User: How can a binder grip an exposed strand, where backbone groups need hydrogen-bond partners and greasy side chains sit among charged ones? The target is the TIFA inhibitor from Metatheria, and the binder is a 93-residue minibinder.

Target: MERSMTILQISLYHPNQDKGVFEEIPHHLQLDTTHLIIGRGRNAHLKFRLPGISRHHLSLEPYLEKGNVCLTFCLKILSRSSSVWVNGLTLKYLEQVPLTAVSKVIFSGVQMVIDIQGGASKGKFACCIHFSCSPLIYRAKAEETDEFEAIQEDPELPQEMRE

Starting binder: GGFILYQRITKRQAKRAYRRALRRILKYSPKIRKIAKKMLKAGKKDSPKALEKFRSLARKLLKVMEKENVKPPIAATFLFPGKYWLAEVRANQ

This is the structural model for those sequences.
Amino acid sequence: MERSMTILQISLYHPNQDKGVFEEIPHHLQLDTTHLIIGRGRNAHLKFRLPGISRHHLSLEPYLEKGNVCLTFCLKILSRSSSVWVNGLTLKYLEQVPLTAVSKVIFSGVQMVIDIQGGASKGKFACCIHFSCSPLIYRAKAEETDEFEAIQEDPELPQEMRE
Amino acid sequence: GGFILYQRITKRQAKRAYRRALRRILKYSPKIRKIAKKMLKAGKKDSPKALEKFRSLARKLLKVMEKENVKPPIAATFLFPGKYWLAEVRANQ
Repeated sequence: MERSMTILQISLYHPNQDKGVFEEIPHHLQLDTTHLIIGRGRNAHLKFRLPGISRHHLSLEPYLEKGNVCLTFCLKILSRSSSVWVNGLTLKYLEQVPLTAVSKVIFSGVQMVIDIQGGASKGKFACCIHFSCSPLIYRAKAEETDEFEAIQEDPELPQEMRE
Repeated sequence: GGFILYQRITKRQAKRAYRRALRRILKYSPKIRKIAKKMLKAGKKDSPKALEKFRSLARKLLKVMEKENVKPPIAATFLFPGKYWLAEVRANQ
């Protein structure tokens, strides 16, 4: 199967979505490699009806690295007051992280899963938005402990030098 | 201004990045080098407090680099939350 356009499959969940949290979010949209703005502001492409979210809360920013055929995406925090959890790391204002093939994002109680389906297009991408009736992301306090155990396999890290 | 870019990396990549970062800080002014050493030390710690300290040092580093007209990036290996990350302080462009 030949892929012509990169598609972001975006799944959303919020415990209070019955109160219209997603009412202004389209099921589909297409962008010409501009930044996808997420927030509660009128100019956001994904508009969340949540009082605790910033007008421009975060962005998904496409880019094409030299030698790559498919668009890649970077997530950037635009909110000055709120943090965003991405794939295990809590990010703050203007911090950025490249997305993986599947990325898990949590902000203001919203759970967002982004699945990147690469295509050959360099000038456009599409978003398909899905609304889930049940939670998408499991994140418990024990998650922090399990991840820390992996670091202890490298006791040979170089010591700090003095000059 | 500037920002921090985070990238997930393998253990092998983290070892290489850490050694390279140590060699690179020797080329900076004493003031930048002092802050950068503290950032590398914070990056080796595996705690939420260490991440906040890393952020504070990165902001301080960006101010000093701007004043001295020195361009980032400066990379550090960060080991939180239990995974290897490359964190780069970069200039806005």

Model: It has to replace the water it displaces from polar groups while covering the nonpolar ones. The starting design, our first baseline, lays its first strand against target Q96 and brings its third helix up to target K92 and E95. All structures and binding effects here are computed, so experiments might show something different.

User: What does the binder swap G82A do?

Model: It is predicted to bind far more weakly. G82 sits in a loop with no lasting target contact, yet with alanine no reliable bound arrangement emerges. The loop may need a backbone shape that glycine adopts more easily.

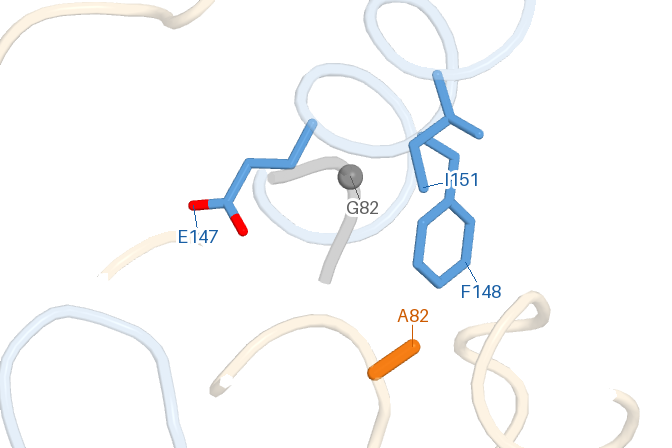
G82A on the baseline pose, with the old residue gray, the new one orange, and target E147, F148 and I151 blue. Throughout, dashed lines are the polar contacts of just the one model drawn; only those that persist from model to model count as bonds in the text.

User: And S47V, in another loop?

Model: Predicted binding is much weaker. Serine has no steady partner on the target, and the valine variant cannot be placed with confidence, so contacts do not explain the loss.

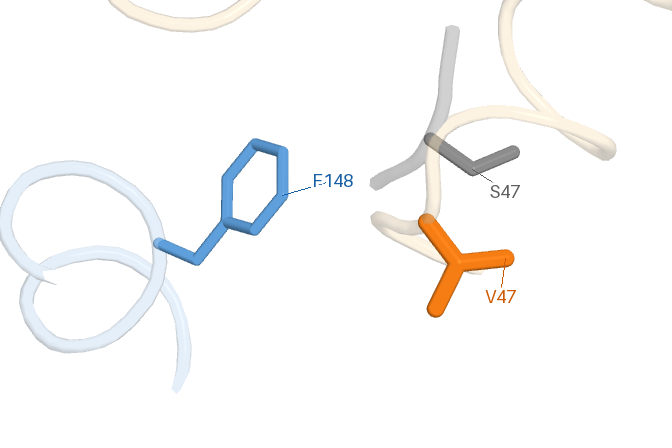
S47V overlaid on the baseline pose, with target F148.

User: What about R19T/P81L?

Model: This pair is expected to bind far more weakly, with no dependable pose. Binder R19, in the first helix, makes no steady contact, while loop residue P81 rests against target G88. Losing the rigid proline could matter, but this variant cannot separate the swaps.

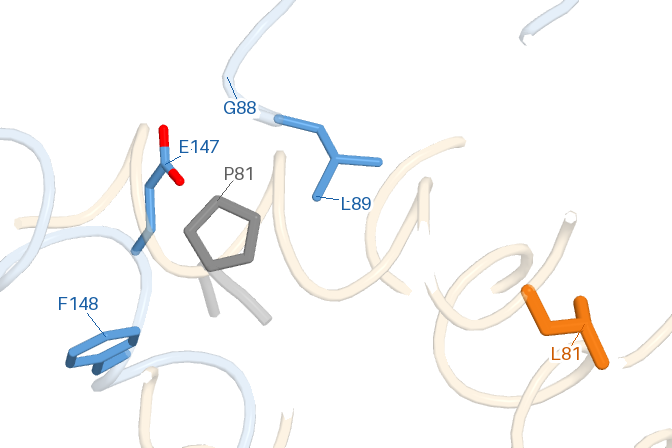
P81L on the baseline pose, with target G88, L89, E147 and F148.

User: How does I4K/L79W fare?

Model: Modelled binding is far weaker, and the binder's placement becomes uncertain. Its I4 shares a backbone hydrogen bond with target Q96, while L79, in the second strand, has no regular partner. Lysine offers the same backbone groups, so either swap may act indirectly, through the binder's sheet.

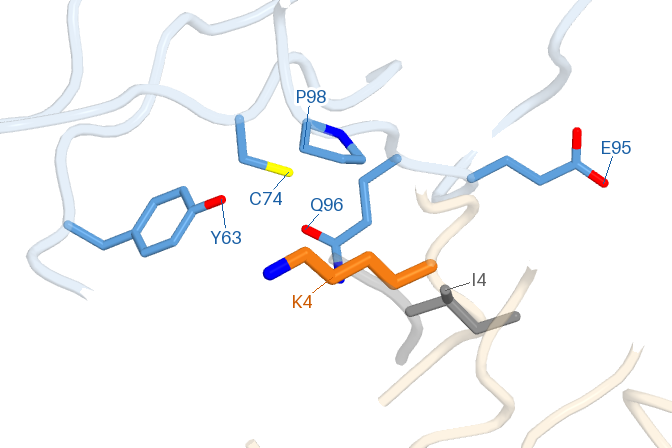
I4K with target Y63, C74, E95, Q96 and P98.

User: What happens with Y18F/P81Y?

Model: The prediction is much weaker binding, without a convincing complex. Binder Y18, in the first helix, only grazes target E160 and loses its hydroxyl here. Meanwhile a large ring replaces the proline against target G88. Either change could be responsible.

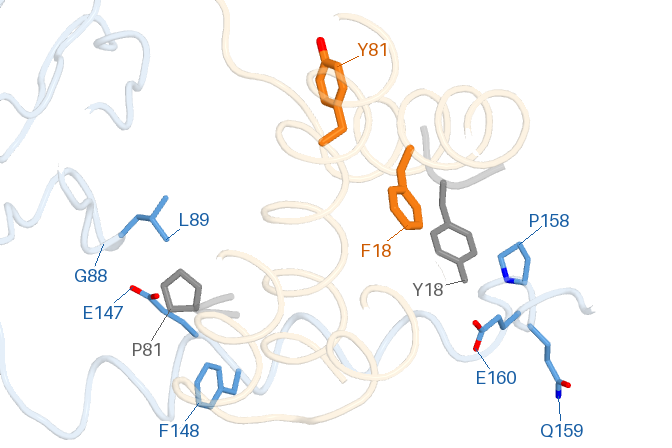
Y18F/P81Y on the baseline pose, with target residues including G88, F148 and E160.

User: And Y18F/G82Q?

Model: It too is predicted to bind far more weakly. No trustworthy pose shows what becomes of the light contact with target E160. The result fits a need for glycine at binder position 82, though Y18F may contribute.

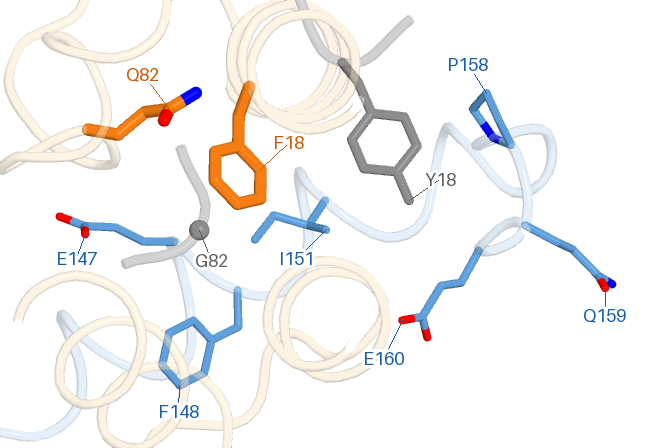
Y18F/G82Q on the baseline pose, with target residues including F148, I151 and E160.

User: What does D46H/E52I do?

Model: Computed binding weakens sharply, leaving no settled pose. Binder D46 is a loop residue without a steady contact, but E52, on the third helix, forms a salt bridge with target K92. Isoleucine cannot pair with that charge, a plausible cause that is not isolated from D46H.

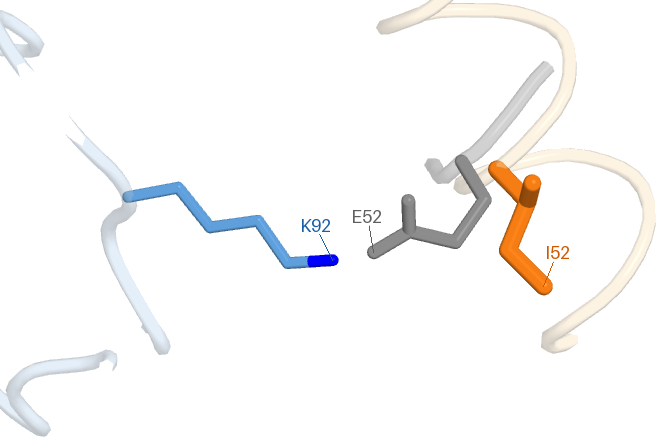
E52I overlaid on the baseline pose, with target K92.

User: How about L5Y/Y18L?

Model: This variant is predicted to bind more weakly. In the first strand, L5 lies against target Q96, and tyrosine also reaches target C74 and P98. However, the binder shifts, its Q7 leaves target P98, and position 18 loses its faint touch on target E160. A wider reach at one position need not improve the whole interface.

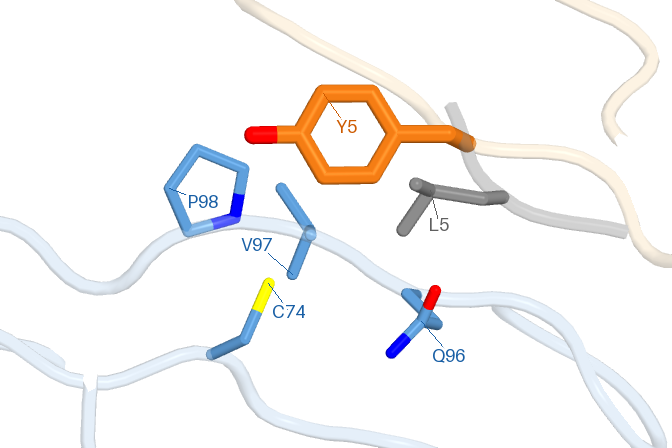
L5Y with target C74, Q96, V97 and P98.

User: What about K11I?

Model: Much weaker binding is predicted, with no reliable placement. K11, in the first helix, has no persistent target contact, so the contacts leave this unexplained.

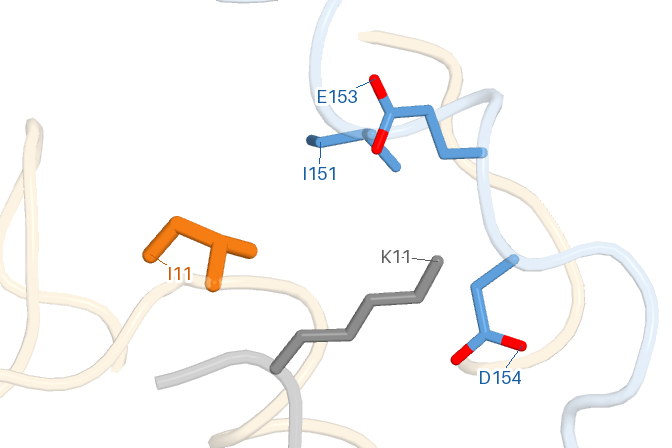
K11I on the baseline pose, with target I151, E153 and D154.

User: And P81A?

Model: The variant is expected to bind far more weakly. Proline meets target G88, whereas alanine yields no credible complex. This single swap shows that the position matters in the starting design, perhaps by shaping the loop, which would also fit the leucine and tyrosine variants.

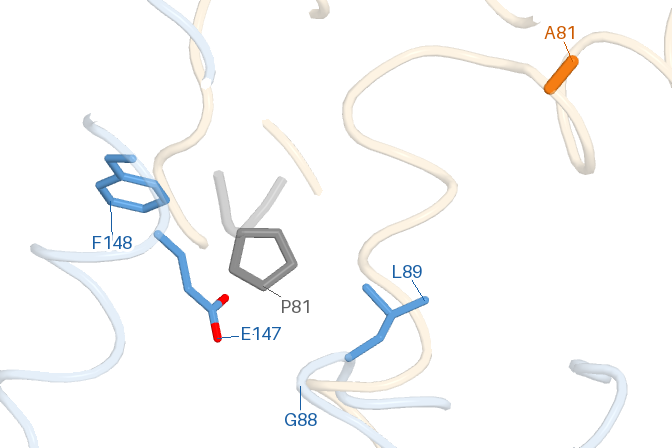
P81A on the baseline pose, with target G88, L89, E147 and F148.

User: What comes of I4T/L5S?

Model: Predicted binding falls steeply, and the pose is unresolved. Both original residues engage target Q96, I4 through its backbone and L5 by packing. Smaller polar side chains may support this strand pairing less well, though neither swap is tested alone.

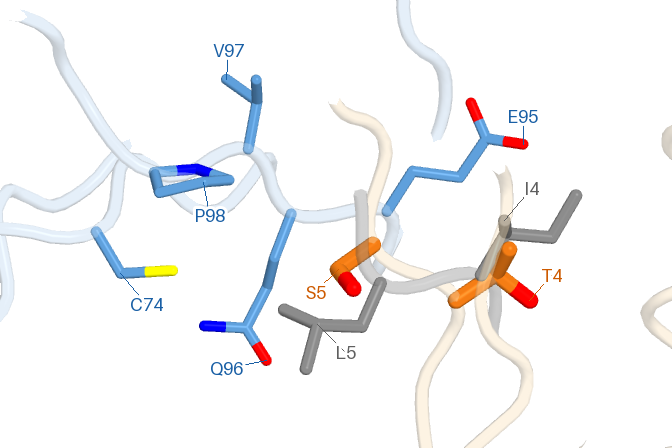
I4T/L5S with target C74, E95, Q96, V97 and P98.

User: How does R55Y compare?

Model: It is modelled to bind far more weakly, with no clear docking position. From the third helix, R55 hydrogen-bonds to the backbone of target T90, lies against target K92 and E95, and forms a salt bridge with that glutamate. Tyrosine lacks the positive charge and flexible reach that probably let arginine do all this at once.

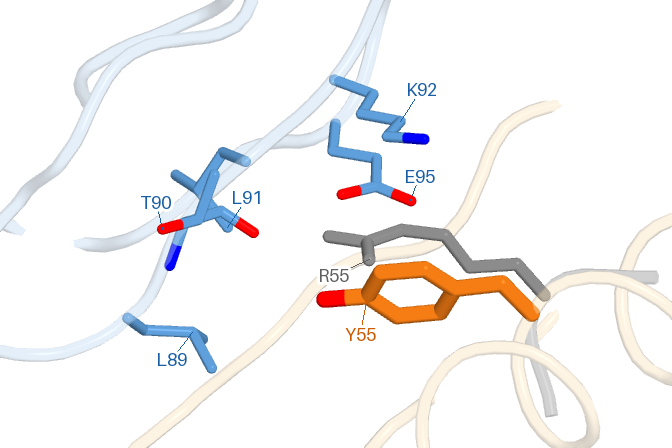
R55Y on the baseline pose, with target residues including T90, K92 and E95.

User: What about L5H/Y18R?

Model: This variant is predicted to bind far more tightly and becomes the baseline. Where leucine only packed against target Q96, histidine also hydrogen-bonds to it and reaches target P98. Position 18 trades a glancing contact with target E160 for one with target E163. The pose shifts, and binder Q7 leaves target P98.

Histidine's polar ring plausibly suits the glutamine amide, and arginine may suit the target's acidic tail, but neither swap can take the credit alone.

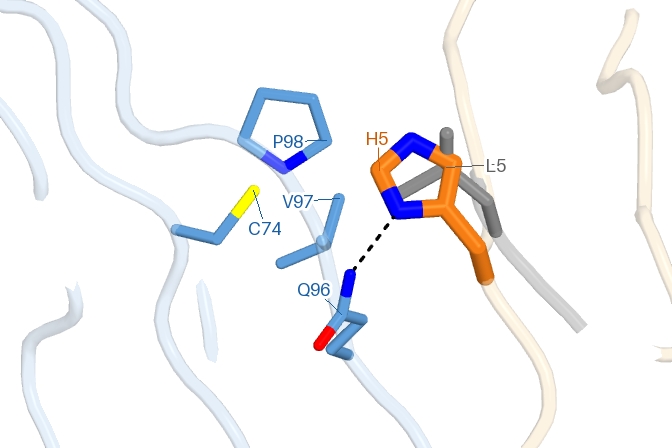
L5H with target C74, Q96, V97 and P98.

User: From that baseline, what does H5Y/D46V do?

Model: It is predicted to bind more weakly. Tyrosine still lies against target Q96 and P98 but lacks histidine's hydrogen bond. As the binder moves, its V46 meets target F148 and its Y6 meets target V97. However, binder I4 loses a backbone hydrogen bond to target L94, and binder R59 loses both a hydrogen bond to the backbone of target Y93 and a salt bridge with target E95. The added packing apparently cannot repay those polar losses.

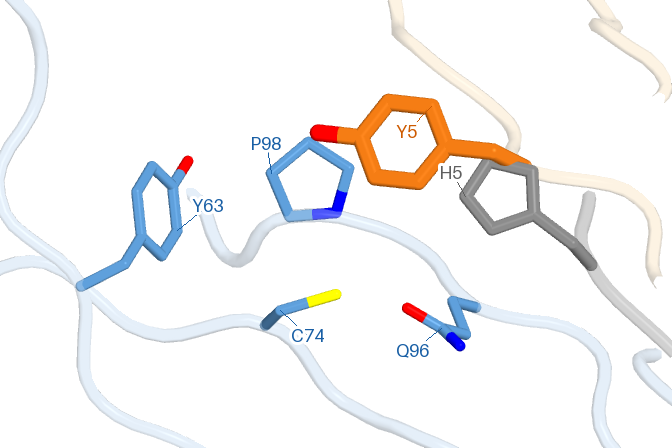
H5Y with target Y63, C74, Q96 and P98.

User: And I4Y?

Model: Far weaker binding is expected. In the baseline, I4 pairs with the backbones of target L94 and Q96 and rests against target E95. Tyrosine keeps only the Q96 bond. In the shifted pose, binder H5 loses its hydrogen bond to target Q96, and binder R59 loses its links to target Y93 and E95. The bulky ring probably disturbs how the strands line up.

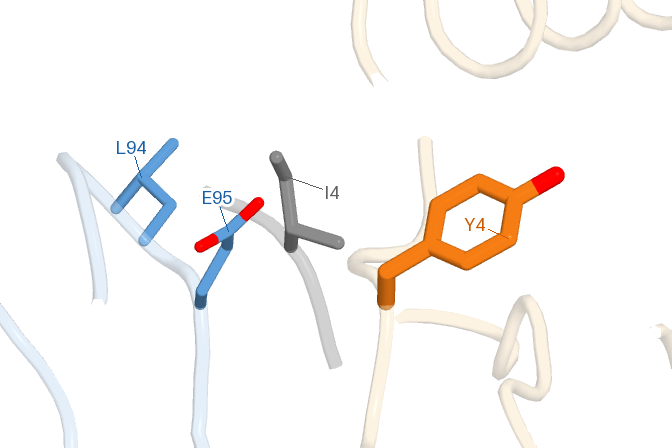
I4Y with target L94 and E95.

User: What happens with P81E?

Model: It is predicted to bind more tightly, so it joins L5H/Y18R in the baseline. The proline, by now lying against target F148, gives way to a glutamate that just brushes target G88 as the pose shifts. Those contacts do not explain the gain. A charged side chain may suit this loop better than alanine, leucine or tyrosine, but those were tried in the starting design, so the comparison is indirect.

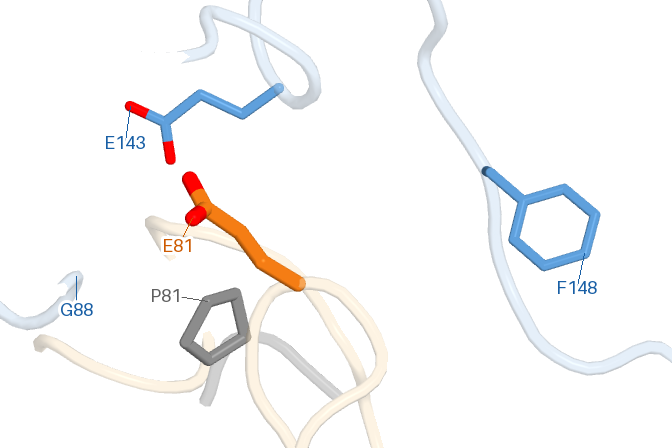
P81E with target G88, E143 and F148.

User: How does F3Y/K15N fare?

Model: Predicted binding is essentially unchanged, and the baseline stays. In the first strand, F3 touches target K76, L94 and Q96; tyrosine keeps K76 and Q96 in a shifted pose. Position 15, in the first helix, has no steady contact as either lysine or asparagine.

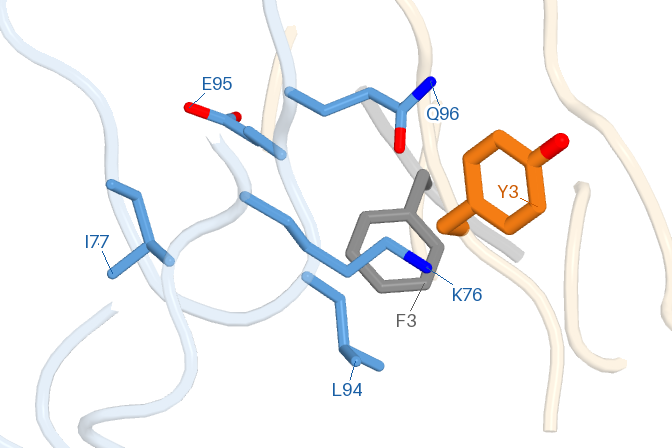
F3Y with target K76, I77, L94, E95 and Q96.

User: Which design is best overall?

Model: The one carrying L5H/Y18R/P81E. It is predicted to bind far more tightly than the start, with a confidently modelled interface.

Its sequence: GGFIHYQRITKRQAKRARRRALRRILKYSPKIRKIAKKMLKAGKKDSPKALEKFRSLARKLLKVMEKENVKPPIAATFLFEGKYWLAEVRANQ

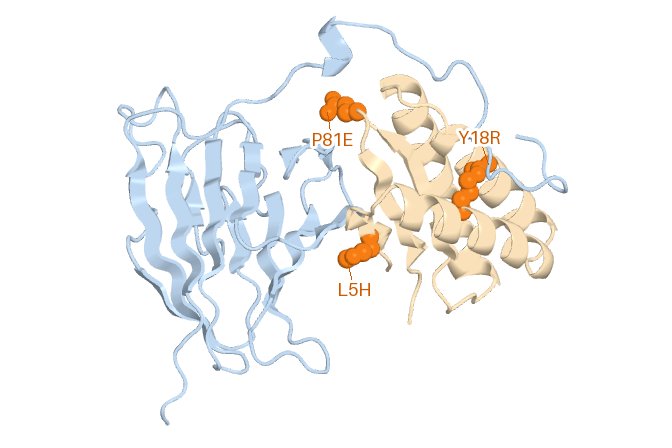
The whole complex, with the target pale blue, the binder pale orange and the L5H/Y18R/P81E side chains as orange spheres.

User: What does this target want from a binder?

Model: The predictions favor a strand that pairs with the backbone of target L94 and Q96. Along that binder strand, they favor an aromatic ring at position 3, isoleucine at 4, and histidine at 5 to hydrogen-bond with target Q96, a gain seen only together with binder R18. Binder Y6 covers target L89 and L91 while hydrogen-bonding to target E95.

Beside the strand, the favored design matches charges: binder E52 pairs with target K92, and binder R55 and R59 pair with target E95 while also bonding to the target backbone. Binder F78 and W85 cover target L89, and binder L22 meets target P158, though no swap tests these nonpolar contacts.

In the binder's loops, the predictions favor keeping S47 and G82, with glutamate at 81 once H5 and R18 are present. They argue against tyrosine at 4 or 55, and less directly against tyrosine at 5 or removing the charge at 52. They also warn against treating residues without steady target contacts, such as binder K11, as free to change.